# Nanobody variants against a bacterial HPr-related protein

The target was a bacterial phosphotransferase system HPr-related protein.

Target sequence: MNAEERSAGESTSKPSLVVSEVLVQNKLGIHARPAAMFVKIANRYESDIRVEKDGEEVNGKSIMGVMLLAASKGSKLKITAVGRDAKEAVEALVKLVNTKFGEDS

Starting nanobody, numbered sequentially along the chain: EVQLLESGGGEVQPGGSLRLSCAASGFTFSDYIMSWYRQAPGKQREWVSVITTRGTTFYAESVKGRFTISRDNAKNTLYLQMSSLRAEDTAVYYCVRVSGPLSATVVESNFYWGQGTLVTVKP

Predicted starting complex, target first:
């Protein structure tokens, strides 16, 4: 029996699936610094996170994984999160990508 | 047009097994993340399992070890093998094509849903 407090009337978050496609917009793409920022944010969340680019898939919580995507400016990334905080995780990661990892070009 | 046609639902005794299938058409099946959701009577839809384009799988805690999601890209078909079924697994099961348009966030309301197939686990 799952003891996650599923008694009548409880209001706990339920696991969810959230997916977003984002475009890498910073000039240098995802090199070591953007990869570290991505992974740092991803690791704040309990959800499992996968990132796909051009049919390649990596663990979004692994810096080596994220760097292996070799995502340049113009790359389309598919970010998949599953878990109770999946929406928050994807929103944070999408914001990071859309703000160019704090890089102006 | 996009179509998702579920089958394989039915009545089963506790501890039994069923295999659900979802025949997909109208899109390039291998390019999409696919998922199963279910809705028990009087409850909201809940996520059950997902399989990525590369075949990585995730499961809701309530079904881990009992359900197996799989896909056959050559047949454009998604599967859910359900075993050790329990009364709480009674629900309408939905095949879902997960879409991720180039936008900030795609949530469950933006997915394409099949019509569902009913699974009833008799007490």
């Amino acid at each position: 029996m799952n003891a996650e407090e599923r008694s009548a009337g409880e209001s706990t978050s339920k696991p969810s699936l959230v997916v977003s496609e984002v475009l890498v917009q910073n000039k240098l793409g995802i090199h070591a610094r953007p990869a570290a920022m991505f992974v740092k944010i991803a690791n704040r969340y309990e959800s499992d996170i996968r990132v796909e680019k051009d049919g390649e898939e990596v663990n979004g919580k692994s810096i080596m994984g994220v760097m292996l995507l070799a995502a340049s400016k113009g790359s389309k990334l598919k970010i998949t999160a599953v878990g109770r905080d999946a929406k928050e995780a994807v929103e944070a990661l999408v914001k990071l990508v859309n703000t160019k990892f704090g890089e102006d070009s | 047009e996009v179509q998702l046609l579920e089958s394989g639902g039915g009545e089963v005794q506790p501890g039994g097994s069923l295999r659900l299938s979802c025949a997909a058409s109208g899109f390039t099946f291998s390019d999409y993340i696919m998922s199963w959701y279910r809705q028990a009577p009087g409850k909201q839809r809940e996520w059950v399992s997902v399989i990525t384009t590369r075949g990585t799988t995730f499961y809701a805690e309530s079904v881990k070890g009992r359900f197996t999601i799989s896909r056959d890209n050559a047949k454009n078909t998604l599967y859910l093998q359900m075993s050790s079924l329990r009364a709480e697994d009674t629900a309408v099961y939905y095949c879902v094509r997960v879409s991720g348009p180039l936008s900030a966030t795609v949530v469950e309301s933006n997915f394409y849903w099949g019509q569902g197939t009913l699974v009833t686990v008799k007490p």

All structures and effects on binding described here were computed, and none was tested by experiment.

## Round 1: Phe58Glu

Phe58, in the binder's CDR2, lay against target Asp48, Arg50 and Val82. Changing it to glutamate was predicted to be very harmful, and the complex could no longer be modelled reliably. Losing the broad aromatic face was the likely cause, perhaps compounded by a negative charge near target Asp48.

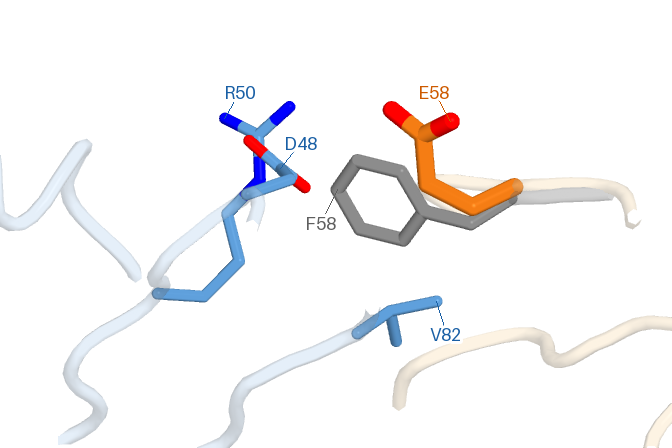
Phe58Glu, with the old side chain in gray, the new one in orange, and target Asp48, Arg50 and Val82 in blue. Throughout, dashed lines are the polar contacts of just the one model drawn; a bond that most other predictions lack is treated as absent in the text.

## Round 2: Arg54Ser

Arg54 of CDR2 hydrogen-bonded to the backbone of target Gly55 and rested against that residue and Glu57. The serine variant was expected to be a weaker binder. Ser54 formed a hydrogen bond to target Glu57, but the pose shifted, and binder Leu102 left target Glu21, Val22 and Leu23. Arginine's reach may have helped hold the whole nanobody in position.

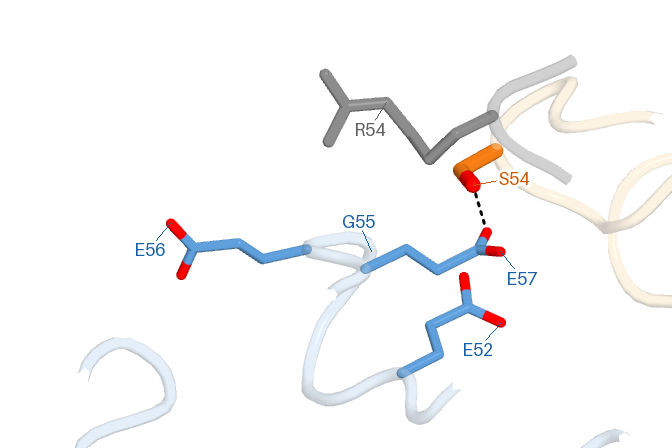
Arg54Ser beside target Glu52, Gly55, Glu56 and Glu57.

## Round 3: Phe58Ile/Thr105Leu

Isoleucine replaced the CDR2 ring that covered target Asp48, Arg50 and Val82, while leucine replaced CDR3 Thr105, which only grazed target Val18 to Ser20, Val90 and Glu91. The result was a large predicted loss, with no dependable pose. Removing the ring was a plausible cause, though the two changes could not be separated.

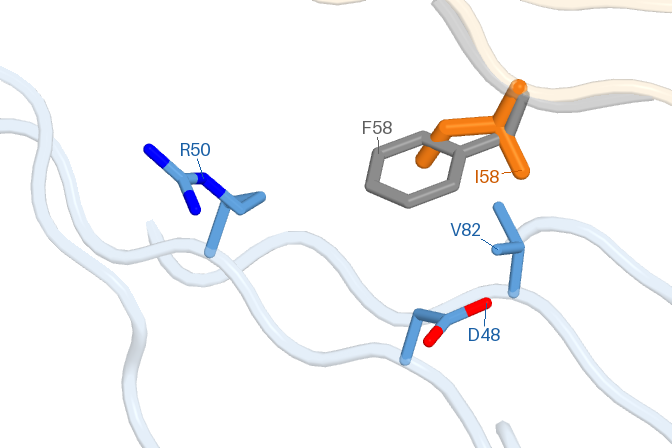
Phe58Ile, laid onto the parent's pose, with target Asp48, Arg50 and Val82.

## Round 4: Ser35Met/Thr52His

Ser35 of CDR1 lightly brushed target Leu17, and Thr52 of CDR2 sat against target Glu57 and hydrogen-bonded to it. With both enlarged, the modelled interface deteriorated severely and no clear binding arrangement emerged. Either side chain might have been too bulky, and histidine also removed the hydroxyl suited to Glu57.

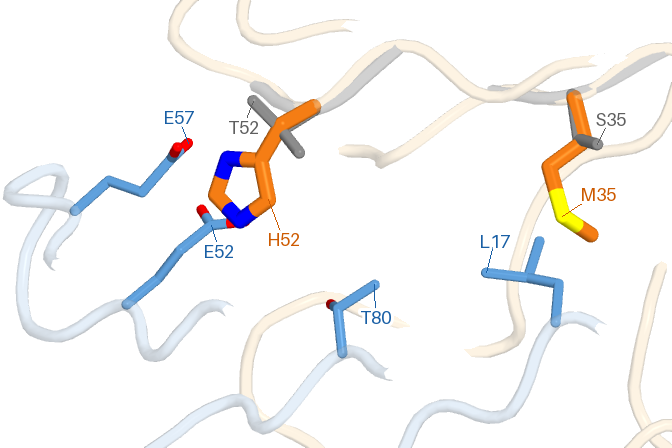
Ser35Met/Thr52His, superimposed on the parent's pose, with target Leu17, Glu52, Glu57 and Thr80.

## Round 5: Gly100Pro/Phe111Trp

Both changes fell in CDR3, where Gly100 scarcely reached target Val19 and Glu21, and Phe111 leaned on target Leu17. The pair was predicted to be helpful and entered the parent sequence.

Pro100 nestled against target Val19, Ser20 and Glu21, while Trp111 kept the Leu17 contact. The pose shifted, costing the backbone hydrogen bonds from binder Ala104 to target Ser20 and from binder Val106 to target Val19. Added packing and a stiffer loop may have outweighed that cost, but neither change could be credited alone.

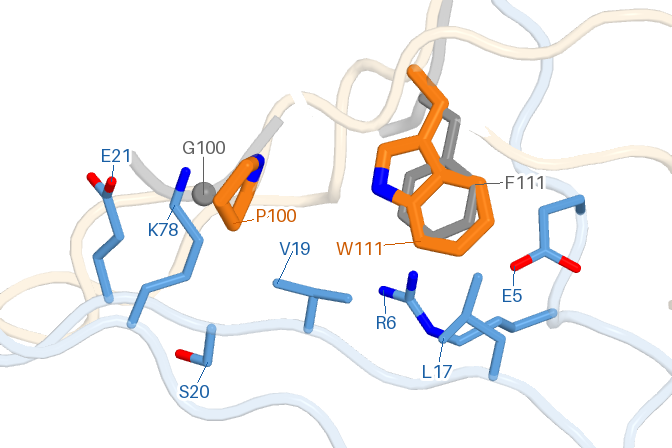
Gly100Pro/Phe111Trp with target residues including Leu17, Val19, Ser20 and Glu21.

## Round 6: Phe58Leu

Leucine took the place of the CDR2 phenylalanine lying over target Asp48, Arg50 and Val82. This variant was expected to be a much weaker binder, and its placement on the target was uncertain. Hydrophobicity alone apparently did not suffice. A flat ring can stack against arginine while also covering valine, which would explain why glutamate, isoleucine and leucine variants all fared poorly.

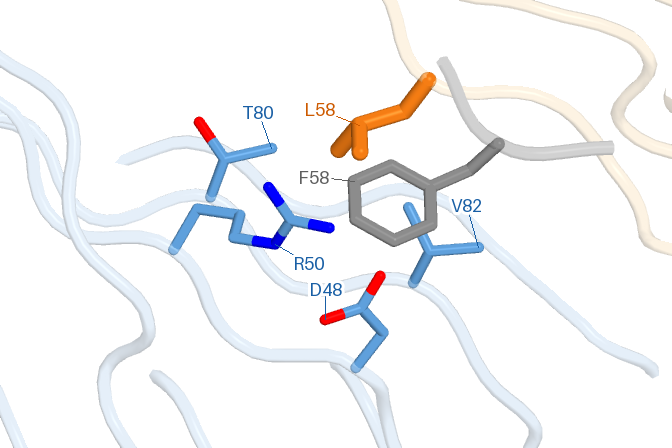
Phe58Leu near target Asp48, Arg50, Thr80 and Val82.

## Round 7: Ser35Tyr

The small CDR1 serine at the edge of target Leu17 became tyrosine. A large predicted loss followed, leaving no trustworthy pose. Like the earlier methionine variant, this suggested a position with little tolerance for a different side-chain shape.

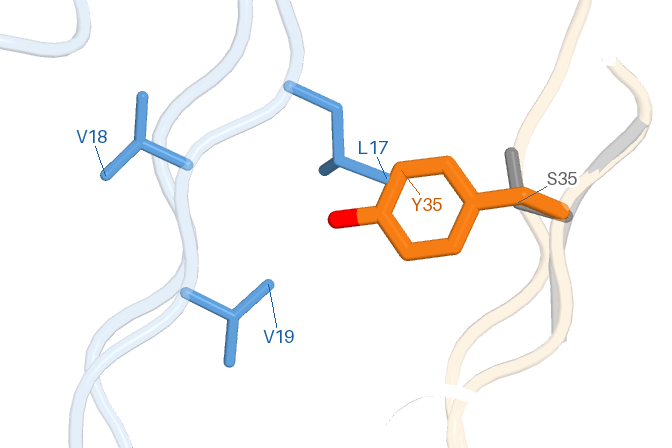
Ser35Tyr, placed in the parent's pose, with target Leu17, Val18 and Val19.

## Round 8: Pro101Val

Pro101 of CDR3 shared a main-chain hydrogen bond with target Glu21. With valine there, the modelled interface improved, and the change was carried forward. Val101 lost that bond and only skimmed target Ser20 and Glu21, but binder Trp111 now reached target Val19. The benefit may have been indirect, with release of proline's backbone constraint letting the loop settle differently.

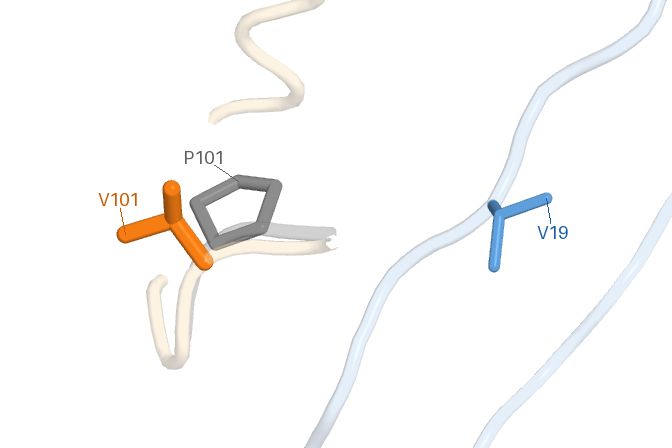
Pro101Val beside target Val19.

## Round 9: Asp31Asn

In the parent sequence, CDR1 Asp31 made only marginal contact with target Lys78. Its change to asparagine was predicted to be harmless, but offered no advantage and was not kept. Asn31 met Lys78 just as faintly, suggesting that the negative charge had contributed little.

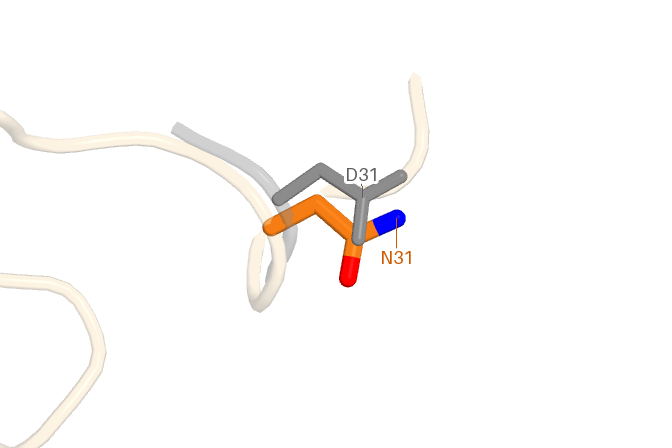
Asp31Asn, with no target residue near enough to be drawn.

## Round 10: Thr52His/Thr56His

Both CDR2 threonines hydrogen-bonded to target Glu57, and Thr52 also pressed against it. Histidines at these positions were predicted to be very harmful. No convincing complex remained, probably because the larger rings could not reproduce the way short hydroxyl side chains met the carboxylate. Thr52His had also appeared in round 4, but neither round isolated its effect.

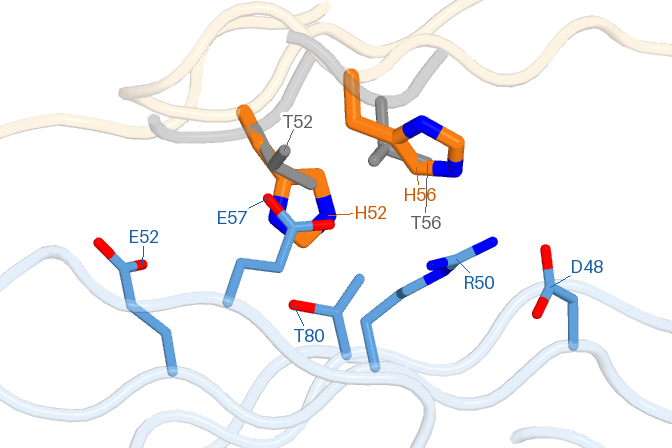
Thr52His/Thr56His among target Asp48, Arg50, Glu52, Glu57 and Thr80.

## Round 11: Arg54Leu/Thr56Lys

In CDR2, Arg54 hydrogen-bonded to the backbone of target Gly55, and Thr56 to target Glu57. The modelled interface deteriorated sharply when they became leucine and lysine.

Leu54 lay along target Gly55, Glu56 and Glu57, and Lys56 against target Arg50 and Glu57, but the hydrogen bonds were gone. Target Val19 gained contact with binder Ile33 and lost it with Trp111. The missing bonds and repulsion between Lys56 and target Arg50 could each have contributed.

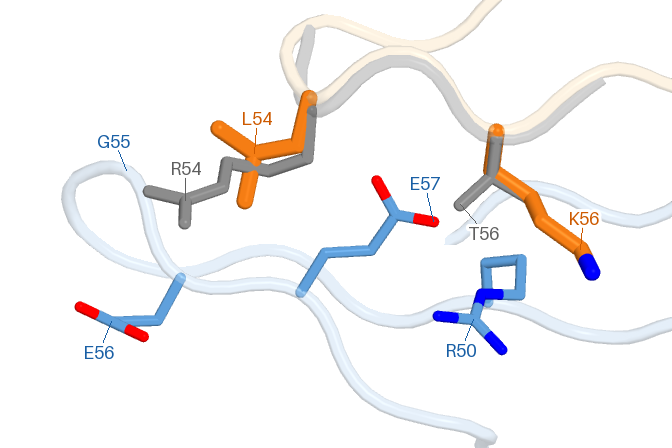
Arg54Leu/Thr56Lys with target Arg50, Gly55, Glu56 and Glu57.

## Round 12: Leu102Trp

Leu102 of CDR3 rested on target Glu21 and Val22. Tryptophan there brought a large predicted loss. It kept those contacts and added target Leu23 and Lys76, while target Val19 again exchanged binder Trp111 for Ile33. The local contacts did not explain the result, although accommodating the larger ring may have disturbed the rest of CDR3.

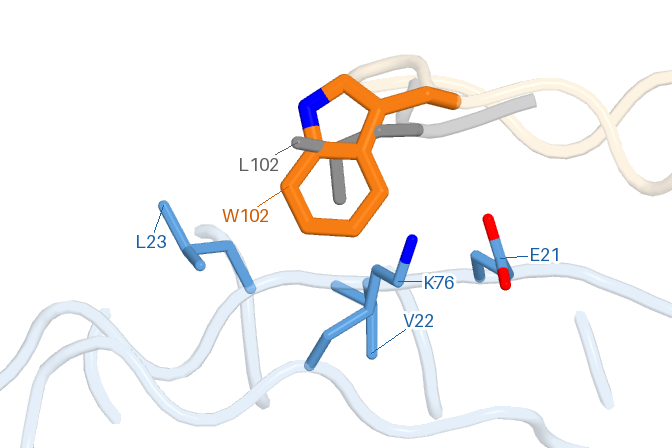
Leu102Trp against target Glu21, Val22, Leu23 and Lys76.

## Round 13: Ile33Asp

Ile33 of CDR1 fitted against target Glu52 and Lys78. The aspartate variant was expected to be a far weaker binder and could not be positioned reliably. Although a nearby lysine might seem to invite an acid, isoleucine probably used the nonpolar stems of these charged residues. Aspartate would remove that packing and could repel Glu52.

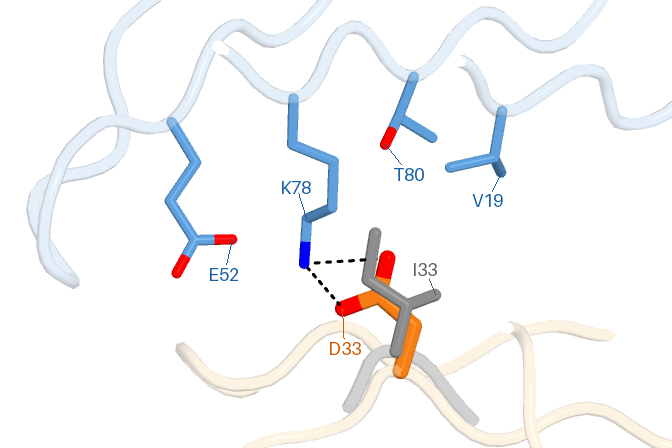
Ile33Asp near target Val19, Glu52, Lys78 and Thr80.

## Round 14: Ser35Gly

This change removed the CDR1 side chain that just reached target Leu17. It was predicted to be very harmful, with no well-defined pose. Such a light contact could not explain why both smaller and larger replacements fared badly. Serine's size and hydroxyl may instead have supported the nanobody's own structure beneath the binding surface.

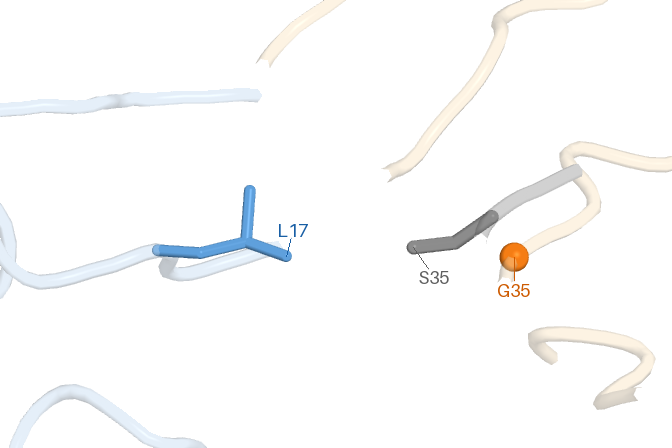
Ser35Gly beside target Leu17.

## Round 15: Trp111Asn

Trp111 of CDR3 covered target Leu17 and Val19. Asparagine gave a predicted loss and made no lasting contact with the target. The pose moved: binder Val101 gained backbone hydrogen bonds to target Val19 and Ser20, and binder Ile33 reached Val19, while binder Leu102 left target Val22. The new interactions apparently did not repay the loss of a large ring over a hydrophobic patch.

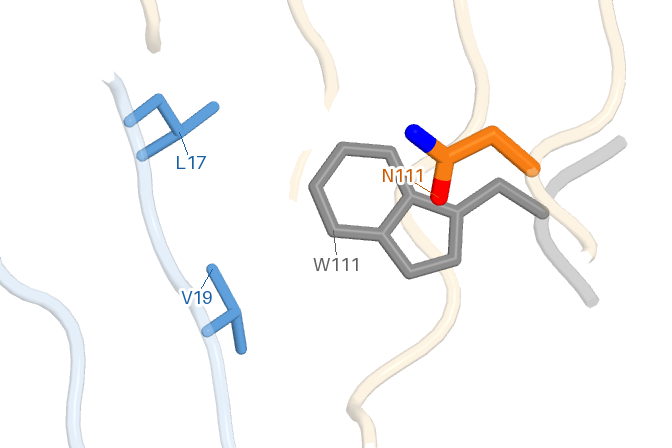
Trp111Asn with target Leu17 and Val19.

## Round 16: Ala104Lys

Ala104 of CDR3 had only glancing contact with target Val94. Lysine left predicted binding about the same, so the parent sequence kept alanine. Lys104 hydrogen-bonded through its backbone to target Ser20, and binder Thr105 met target Val90. Packing was lost between binder Thr53 and target Glu52, and between binder Pro100 and target Lys78. These shifts may have cancelled out.

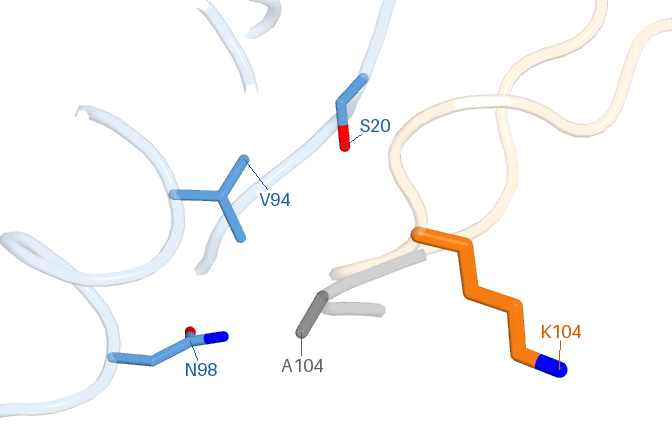
Ala104Lys near target Ser20, Val94 and Asn98.

## Round 17: Ile33Phe/Trp111Asp

CDR1 Ile33 adjoined target Glu52 and Lys78, while CDR3 Trp111 spanned target Leu17 and Val19. Changing both produced a large predicted loss and left the pose unresolved. Aspartate was probably ill suited to the hydrophobic patch, and phenylalanine may have crowded its neighbors, but their separate effects were unknown.

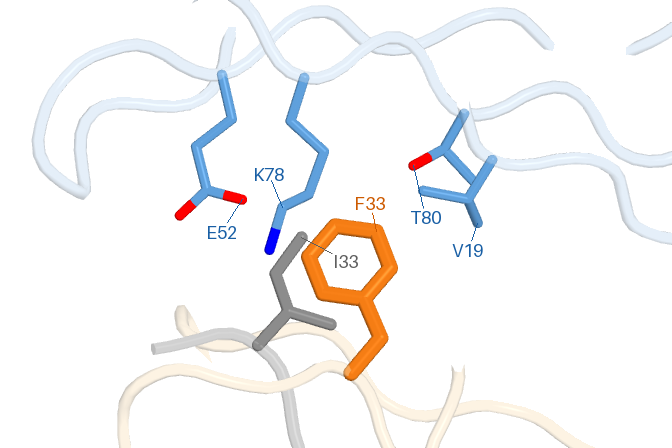
Ile33Phe with target Val19, Glu52, Lys78 and Thr80.

## Round 18: Ser103Gly

Ser103 of CDR3 loosely contacted target Ser20, Glu21 and Val94. The glycine variant was expected to be a stronger binder and became the parent sequence. Gly103 itself only brushed Glu21, but neighboring binder Leu102 gained contact with target Lys76. Glycine's backbone freedom may have allowed the leucine to seat better.

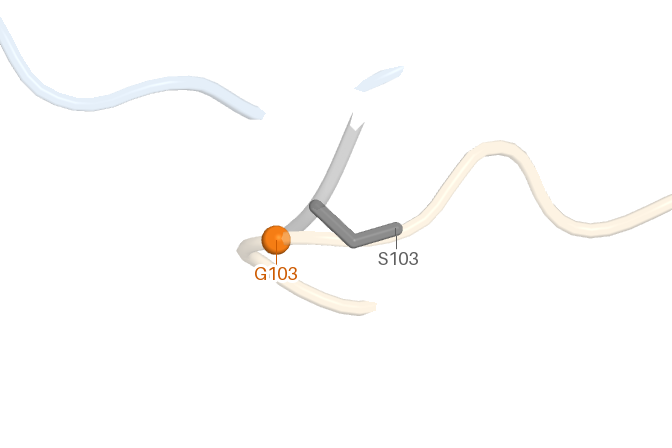
Ser103Gly, with no target residue close enough to be shown.

## The final design: Gly100Pro/Pro101Val/Ser103Gly/Phe111Trp

The best design overall combined the changes from rounds 5, 8 and 18, all in CDR3. It was expected to be a far stronger binder than the start, and its interface was modelled with confidence.

Final sequence: EVQLLESGGGEVQPGGSLRLSCAASGFTFSDYIMSWYRQAPGKQREWVSVITTRGTTFYAESVKGRFTISRDNAKNTLYLQMSSLRAEDTAVYYCVRVSPVLGATVVESNWYWGQGTLVTVKP

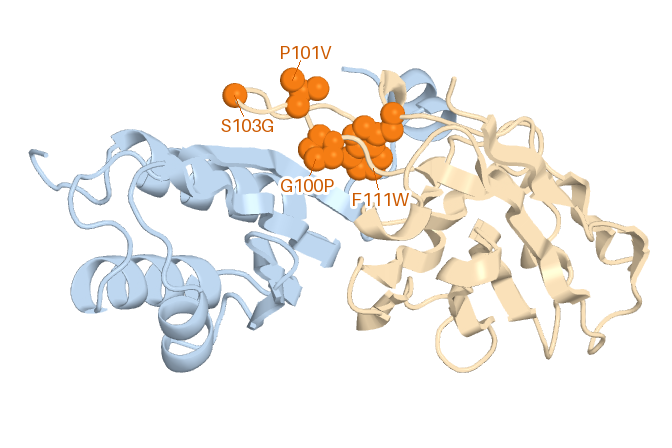
The final complex, with the target in pale blue, the binder in pale orange, and side chains that differ from the start as orange spheres.

## What this target wants from a binder

The predictions favored nonpolar cover over the target's exposed strands. Binder Trp47, Val50, Val98, Pro100 and Trp111 gathered around target Leu17 and Val19, with a large aromatic side chain preferred at 111. They also favored an aromatic ring at binder position 58, over target Arg50 and Val82, and aliphatic side chains at 33 and 102.

At the target's acidic edge, the models favored the CDR2 hydrogen-bond donors: Thr52 and Thr56 for target Glu57, and Arg54 for the Gly55 backbone, with a salt bridge to Glu56. Binder Thr53 bonded to target Glu52, and framework Glu46 paired with target Lys14, though these positions, like 47, 50 and 98, were never varied.

Shape appeared to matter as well, since binder Ser35, Val101 and Gly103 were preferred despite little direct contact. Positions 31 and 104 tolerated the changes tried. The predictions argued against removing the ring at 58, resizing Ser35, putting small polar or acidic residues at 33 or 111, enlarging Leu102 to tryptophan, or replacing the CDR2 donors tested.